The target was the ribosomal protein S18 acetylase RimI-like enzyme from Runella: MAHFRIATTNDIETIAHLHAASWKTTYRGMLSDDYLDNHVTADRIKVWTERIEQPAENQRIILCVDDQERAMGFVCAYGSSTDPFGTFIDNLHAAPELKGRGVGRKLMRKVYEWSLEVYHQPKLYLKVLEDNLPARGFYEKVGGTNQATLTEVMPGGSTVKACRFVWDTFEF

The starting binder was a nanobody (VHH): QVQLVESGGGLVQPGGRLRLSCAASGFSFSYYNMQWYRQSPGTERELVAAIGNVGGKTDYGDSVKGRFTISRDNAKTTVYLEMNSLKPEDTATYYCSASPDWFPYWGRGTQVTVSS

In silico complex, binder last:
């Protein structure tokens, strides 16, 4: 059974390792091998330590866990009442063995509910690597619109093309 | 709390040069990509230059390649933009940006005006 809860400082290493492991497999061929093989884990530990210990006022990190408190996925979002595209989903990751179990959709639903309650903001958006076709397919399936292609700089210094996906509401 | 404070903007003649600085605090600077963006009225912000957190890899917008140089000093937690051979079309508000992945933190911007 999946449970959803707000992340705490006890979750830092769990989230960092899940994020790094997801990038090592999903972003292979999109980010540099040197970064993925040699830097991503330490980099993610540092980033998630800072984000969880010194959270921004508008930050929300939601963890999905099983009955044994093992991490199944997480989402990190930044709420806004004034961003023209709405509340921003910075990270959305689910463990690979959980494909098709709706963890990603449910995490997005939790962000949407928080965004409505706290910011009165029905809009959501995120960015996804142009070459990450499985993720793009998922976002289209849950009602996202590919609004623009952007040039972005990712950790490790890679310059990539990313799609901005937008939702006017999230009903899924 | 993340803070990014730009300085060094101003009025300069075509063909002139400027050096922008962005002083950063409130995060582990060496773990973040740093970027410069610019925006003219009625347009979207555009990427001018980027410098990575690993290996110092740089990238530039096509319109500024060969004229602008981004650099960073991790000891001073500062990123720089050296702007040479300035043109009237470089006139914009220049923003410093920091990101550990997708979510950018923004500075307040500094105005650069290239005019005779």
């Amino acid at each position: 059974m999946a449970h959803f809860r707000i992340a705490t400082t006890n979750d830092i290493e769990t989230i960092a390792h899940l994020h790094a492991a997801s990038w090592k497999t999903t972003y292979r061929g999109m980010l540099s091998d040197d970064y993925l093989d040699n830097h991503v884990t330490a980099d993610r530990i540092k980033v998630w330590t800072e984000r969880i210990e010194q959270p921004a006022e508008n930050q929300r990190i939601i963890l999905c866990v099983d009955d044994q408190e093992r991490a199944m996925g997480f989402v990190c979002a930044y709420g806004s009442s004034t961003d023209p595209f709405g509340t921003f989903i910075d990270n959305l990751h689910a463990a690979p063995e959980l494909k098709g179990r709706g963890v990603g959709r449910k995490l997005m639903r939790k962000v949407y509910e928080w965004s409505l309650e706290v910011y009165h903001q029905p809009k959501l958006y995120l960015k996804v690597l142009e070459d990450n076709l499985p993720a793009r397919g998922f976002y289209e399936k849950v009602g996202g619109t590919n609004q623009a292609t952007l040039t972005e700089v990712m950790p490790g210094g890679s310059t990539v093309k990313a799609c901005r996906f937008v939702w006017d509401t999230f009903e899924f | 709390q993340v803070q990014l404070v730009e300085s060094g903007g101003g009025l300069v003649q075509p063909g002139g040069r400027l050096r922008l600085s962005c002083a950063a605090s409130g995060f582990s600077f060496s773990y973040y990509n740093m970027q410069w963006y610019r925006q003219s009225p009625g347009t979207e912000r555009e990427l001018v230059a980027a410098i990575g957190n690993v290996g110092g890899k740089t990238d530039y917008g096509d319109s500024v390649k060969g004229r602008f140089t981004i650099s960073r000093d991790n000891a001073k937690t500062t990123v720089y933009l050296e702007m040479n051979s300035l043109k009237p079309e470089d006139t914009a508000t220049y923003y410093c940006s920091a990101s550990p992945d997708w979510f950018p933190y923004w500075g307040r911007g500094t105005q650069v005006t290239v005019s005779s």

The site spanned target helices bearing Arg44, Glu50 and Arg51, strands bearing Phe88, Asp90 and Leu129, and the segment from Thr151 to Thr159. The binder's CDR1 loop met Glu50, CDR2 lay along that segment, and CDR3 reached both the arginines and the strands. Numbering is sequential along each chain and follows no antibody scheme. All structures and outcomes were computed, and none was checked by experiment. Each mutant was built on and compared with the best design so far, the incumbent.

The first mutant, with isoleucine in place of Ser28, asparagine in place of Ser99 and leucine in place of Phe103, outperformed the start in silico and became the incumbent. Asn99 turned a glancing contact with target Val153 into a hydrogen bond to its backbone. Ile28 traded a side-chain hydrogen bond to target Glu50 for packing, while Leu103 still rested against target Tyr78 and Phe88. The three contributions could not be separated.

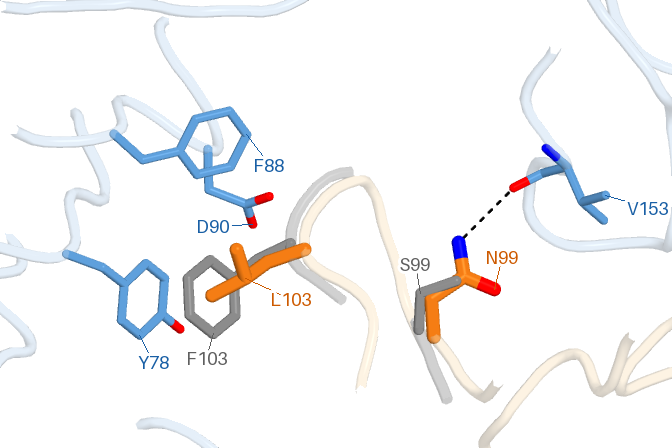
Leucine in place of Phe103 and asparagine in place of Ser99, with old side chains gray, new ones orange, and target Tyr78, Phe88, Asp90 and Val153 blue. The close-ups each come from a single predicted structure, whose polar contacts are dashed; some don't hold up in repeat predictions, and the text doesn't count them.

Phenylalanine in place of Tyr32, with leucine in place of Asp59, was predicted to be severely damaging, and the binder could not be placed reliably. The substitutions removed groups that had hydrogen-bonded to target Glu50 and Thr159, and either loss may have mattered.

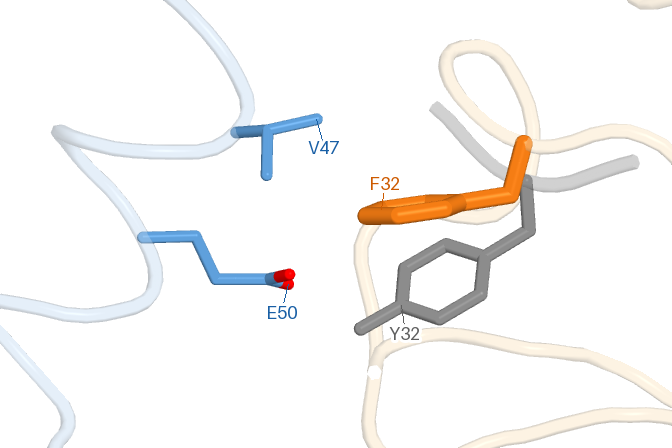
Phenylalanine in place of Tyr32, overlaid on the earlier design's pose beside target Val47 and Glu50.

The calculation strongly disfavored leucine in place of Asn33 combined with phenylalanine in place of Trp102, finding no dependable binding geometry. Asn33 had hydrogen-bonded to the target backbone at Met154 and Gly156, which a leucine side chain cannot do. Trp102 had packed broadly among target Phe88, Leu129 and Met154, so either change could have been responsible.

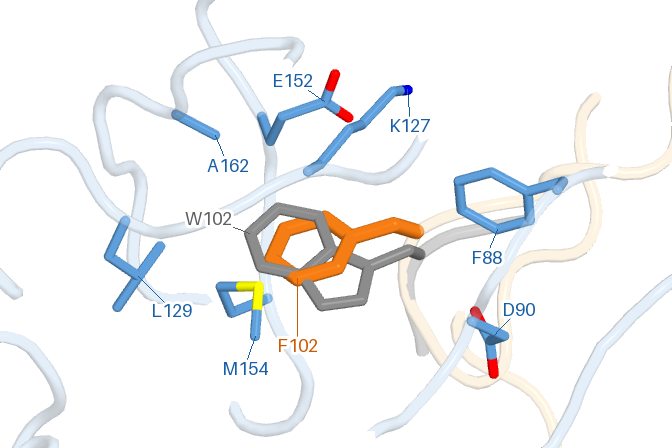
Phenylalanine in place of Trp102, among target Phe88, Lys127, Leu129 and Met154.

Leucine in place of Asn33, this time with glycine in place of Asp101, also underperformed badly in silico and left the binder's position uncertain. Besides removing the amide at 33, it deleted the carboxylate that had formed salt bridges with target Arg44 and Arg51.

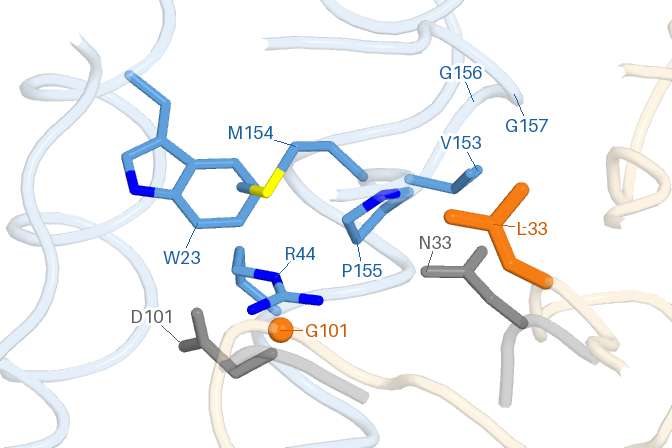
Glycine in place of Asp101 and leucine in place of Asn33, with target Trp23, Arg44 and Val153 to Gly157.

A mutant with glutamine in place of both Asn33 and Asp101 and arginine in place of Trp102 was far less likely to bind, by the model. No trustworthy complex emerged. Neutralizing the partner of the target's arginines while putting a charge among largely nonpolar residues plausibly unsettled CDR3.

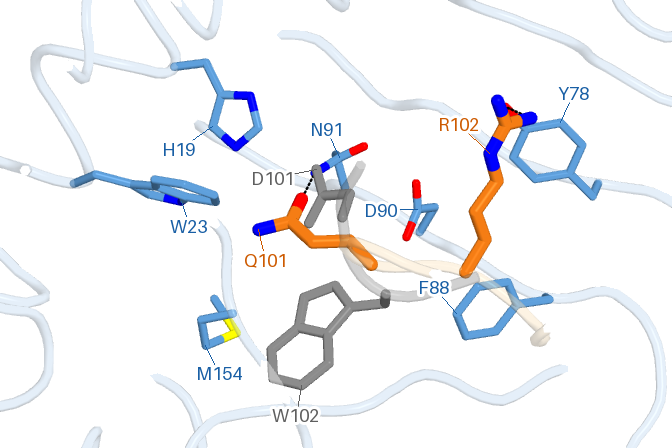
Arginine in place of Trp102 and glutamine in place of Asp101, near target Trp23, Phe88, Asp90 and Asn91.

With tyrosine in place of Phe27 and leucine in place of Tyr32, the nanobody was predicted to bind more weakly. The new tyrosine packed against target Glu50, but Leu32 made no lasting contact, and the hydrogen bonds to Glu50 from binder positions 28 and 32 disappeared. The added packing apparently did not make up for them.

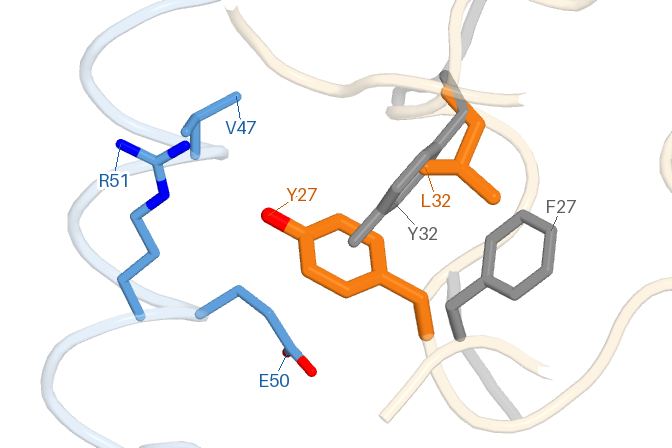
Tyrosine in place of Phe27 and leucine in place of Tyr32, beside target Val47, Glu50 and Arg51.

Asparagine in place of Tyr31, together with phenylalanine in place of Trp102, was predicted to be advantageous, and both were carried forward. Asn31 hydrogen-bonded to target Glu50, where the tyrosine had only packed, although binder Tyr32 lost its hold on that residue. Phe102 kept most of the tryptophan's packing and added a backbone hydrogen bond to target Lys127. This pointed to Leu33 as the likelier liability in the earlier pairing with Phe102.

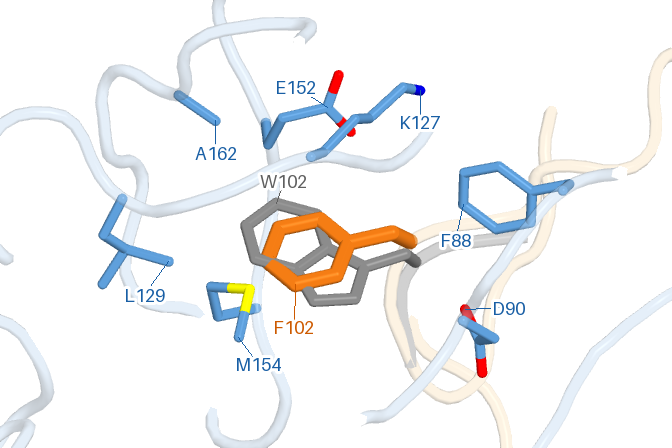
Phenylalanine in place of Trp102, with target Phe88, Asp90, Lys127, Leu129 and Met154.

Isoleucine in place of Val54 and alanine in place of Pro104 were predicted to be tolerated, making little difference, and the incumbent stayed. The larger Ile54 additionally reached target Asp43, while Ala104 gave up a marginal contact with target Lys127. Lost contacts at binder Asn31 and Phe102 may have offset any gains.

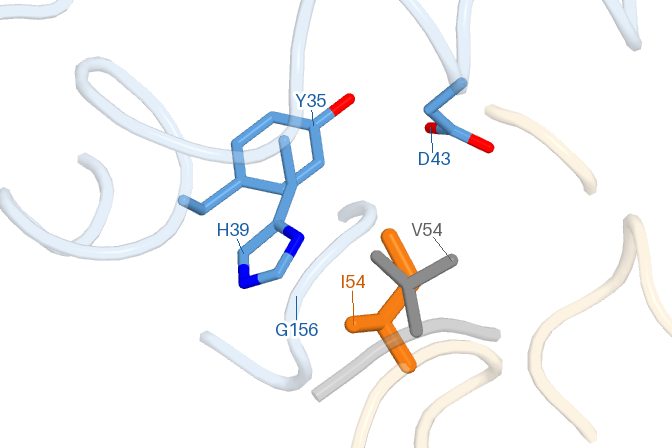
Isoleucine in place of Val54, near target Tyr35, His39 and Asp43.

Valine in place of Phe27, again with alanine in place of Pro104, was favored by the calculation, and this mutant became the incumbent. Neither new residue engaged the target appreciably, so direct contacts did not explain the gain. The effect may have been indirect, since binder Tyr32 recovered its hydrogen bond and packing with target Glu50, and binder Asp101 again met target Trp23.

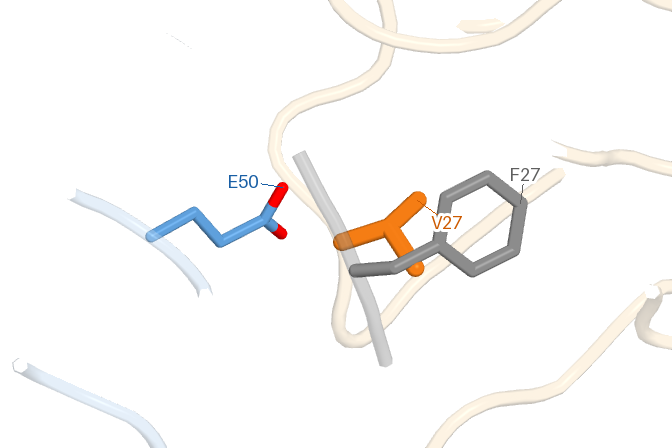
Valine in place of Phe27, beside target Glu50.

The mutant with glutamate in place of Val27 and tyrosine in place of Asp59 was predicted to bind much more weakly. Tyr59 exchanged the hydrogen bond to target Thr159 for packing there and on Thr151 and Val153. Glu27 brought a negative charge near target Glu50, and repulsion might explain why binder Ile28 and Asn31 lost their hydrogen bonds to it.

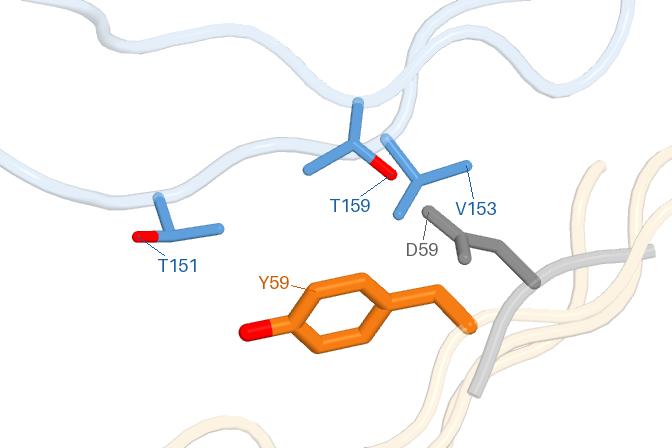
Tyrosine in place of Asp59, with target Thr151, Val153 and Thr159.

Methionine in place of Asn31, proline in place of Lys57 and tyrosine in place of Phe102 together underperformed by a wide margin in silico. Met31 preserved packing but not the hydrogen bonds to target Lys46 and Glu50, and Pro57 only grazed target Gly156 and Gly157, where the lysine had rested. Tyr102 gained a hydrogen bond to target Tyr27 but lost its backbone bond to target Asp90.

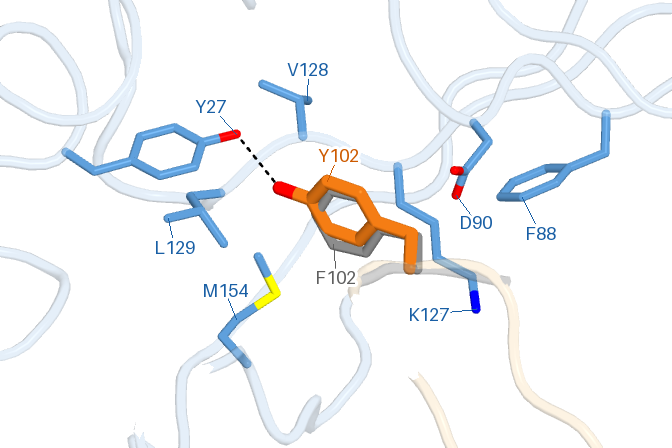
Tyrosine in place of Phe102, among target Tyr27, Phe88, Asp90 and Leu129.

Aspartate in place of Asn33, with leucine in place of Phe102, was predicted to be highly damaging. Though similar in size to asparagine, Asp33 lost the bond to the backbone of target Met154, probably because a carboxylate cannot donate a hydrogen bond. Leu102 no longer packed against target Phe88 or bonded to Asp90.

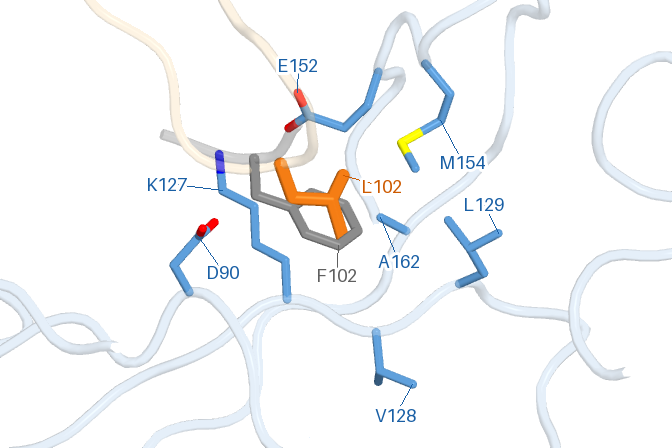
Leucine in place of Phe102, with target Asp90, Lys127, Leu129 and Met154.

By the model, glutamate in place of Val27 with glutamine in place of Asn31 made binding far less likely. The longer Gln31 kept a hydrogen bond to target Glu50 but lost contact with target Lys46. As in the other Glu27 mutant, binder Ile28 lost its backbone bond to Glu50, suggesting that an acid suited this position poorly, although it was never tested alone.

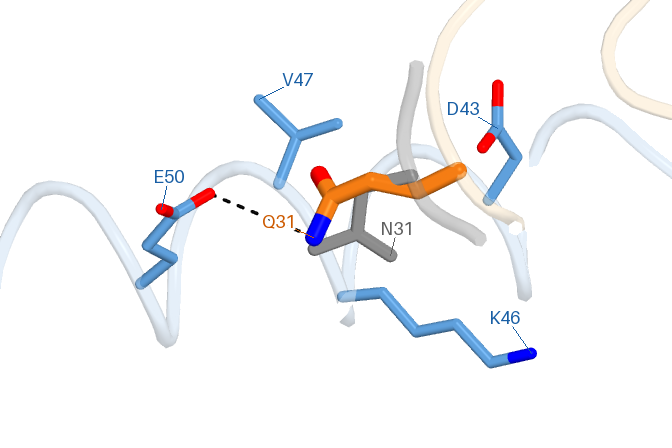
Glutamine in place of Asn31, beside target Lys46, Val47 and Glu50.

Tyrosine in place of Val54 and histidine in place of Phe102 were disfavored by the calculation. They formed new hydrogen bonds to target Asp34 and Glu152, respectively, but Tyr54 left target Tyr35 and His102 left target Phe88 and Leu129. Binder Asp101 also lost its salt bridge to target Arg51. The new polar contacts seemed a poor exchange.

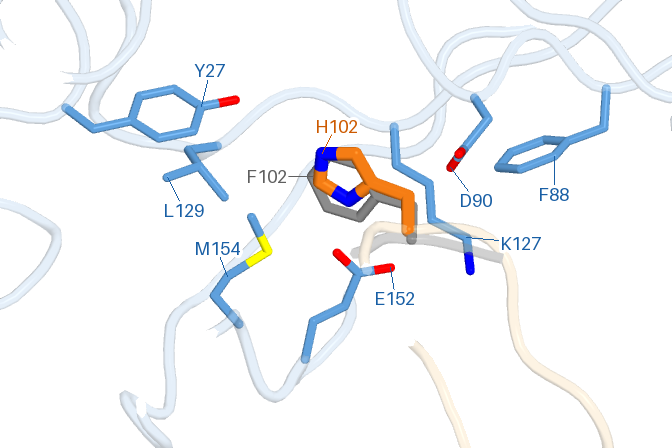
Histidine in place of Phe102, among target Phe88, Leu129, Glu152 and Met154.

Weaker binding was predicted for serine in place of Asn99 with isoleucine in place of Asp101. Ser99 lacked the hydrogen bond to the backbone of target Val153. Ile101 packed widely, including against target His19 and Trp23, and removed a like charge near target Asp90, but it forfeited both salt bridges and the hydrogen bond to target Asn91. The polar losses probably outweighed those gains.

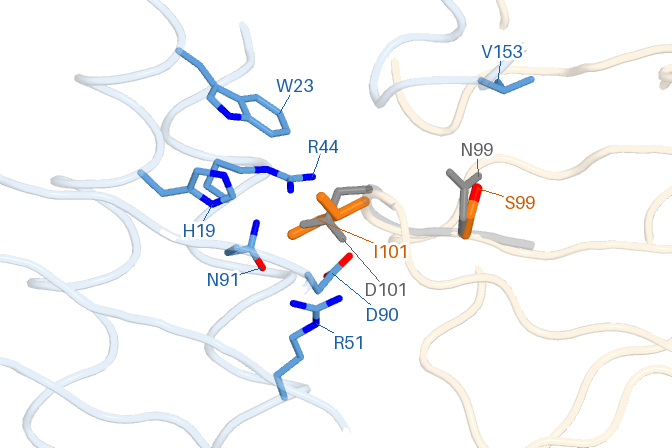
Isoleucine in place of Asp101 and serine in place of Asn99, with target Trp23, Arg44, Arg51, Asp90 and Val153.

Leucine in place of Asn31, with phenylalanine in place of Leu103, underperformed in silico. Leu31 touched the same target residues as the asparagine but lacked its hydrogen bonds to Lys46 and Glu50. Phe103 added packing against target Asp90, apparently without compensating.

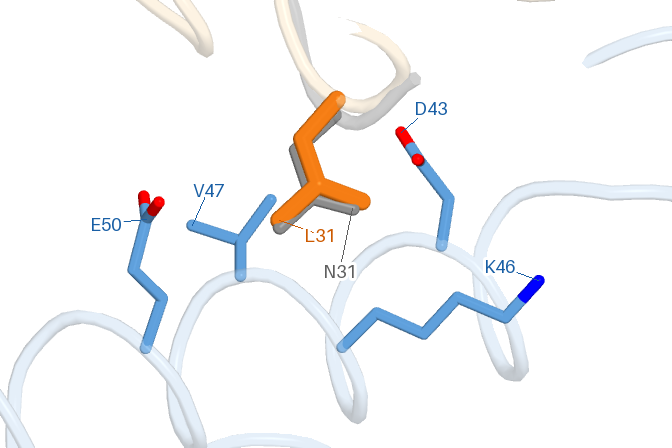
Leucine in place of Asn31, beside target Lys46, Val47 and Glu50.

The best design overall carried Val27, Ile28, Asn31, Asn99, Phe102, Leu103 and Ala104. It far outperformed the start in silico, and its interface was predicted with confidence: QVQLVESGGGLVQPGGRLRLSCAASGVIFSNYNMQWYRQSPGTERELVAAIGNVGGKTDYGDSVKGRFTISRDNAKTTVYLEMNSLKPEDTATYYCSANPDFLAYWGRGTQVTVSS

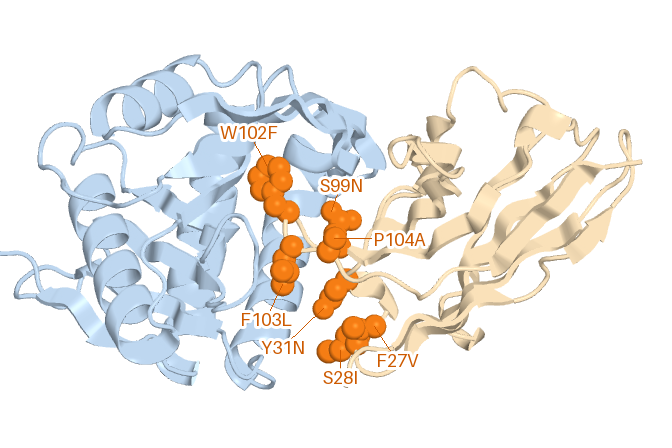
The final complex, with the target pale blue, the binder pale orange and side chains that differ from the start as orange spheres.

Taken together, the predictions favored a binder anchored by CDR3, with aspartate at 101 bridging target Arg44 and Arg51, and a hydrophobic aromatic ring at 102, phenylalanine in the best design, against target Phe88, Leu129 and Met154. Leucine at 103 covered target Tyr78 and Phe88, and the backbone at 102 and 103 bonded to target Asp90. The calculation also favored short amides at 33 and 99 for the target backbone at Met154 and Val153, and hydrogen bonds from Ile28, Asn31 and Tyr32 to target Glu50. In CDR2, an aliphatic residue at 54 met target Tyr35 and His39, and Asp59 bonded to target Thr159.

Because substitutions always came in groups, the preferences at single positions remained inferences. With that limit, the predictions argued against an acid at 27 or 33, a longer amide at 31, and leucine, histidine, tyrosine or arginine at 102. Most consistently, they disfavored trading the hydrogen bonds or salt bridges at 31, 32, 33, 59 and 101 for hydrophobic side chains.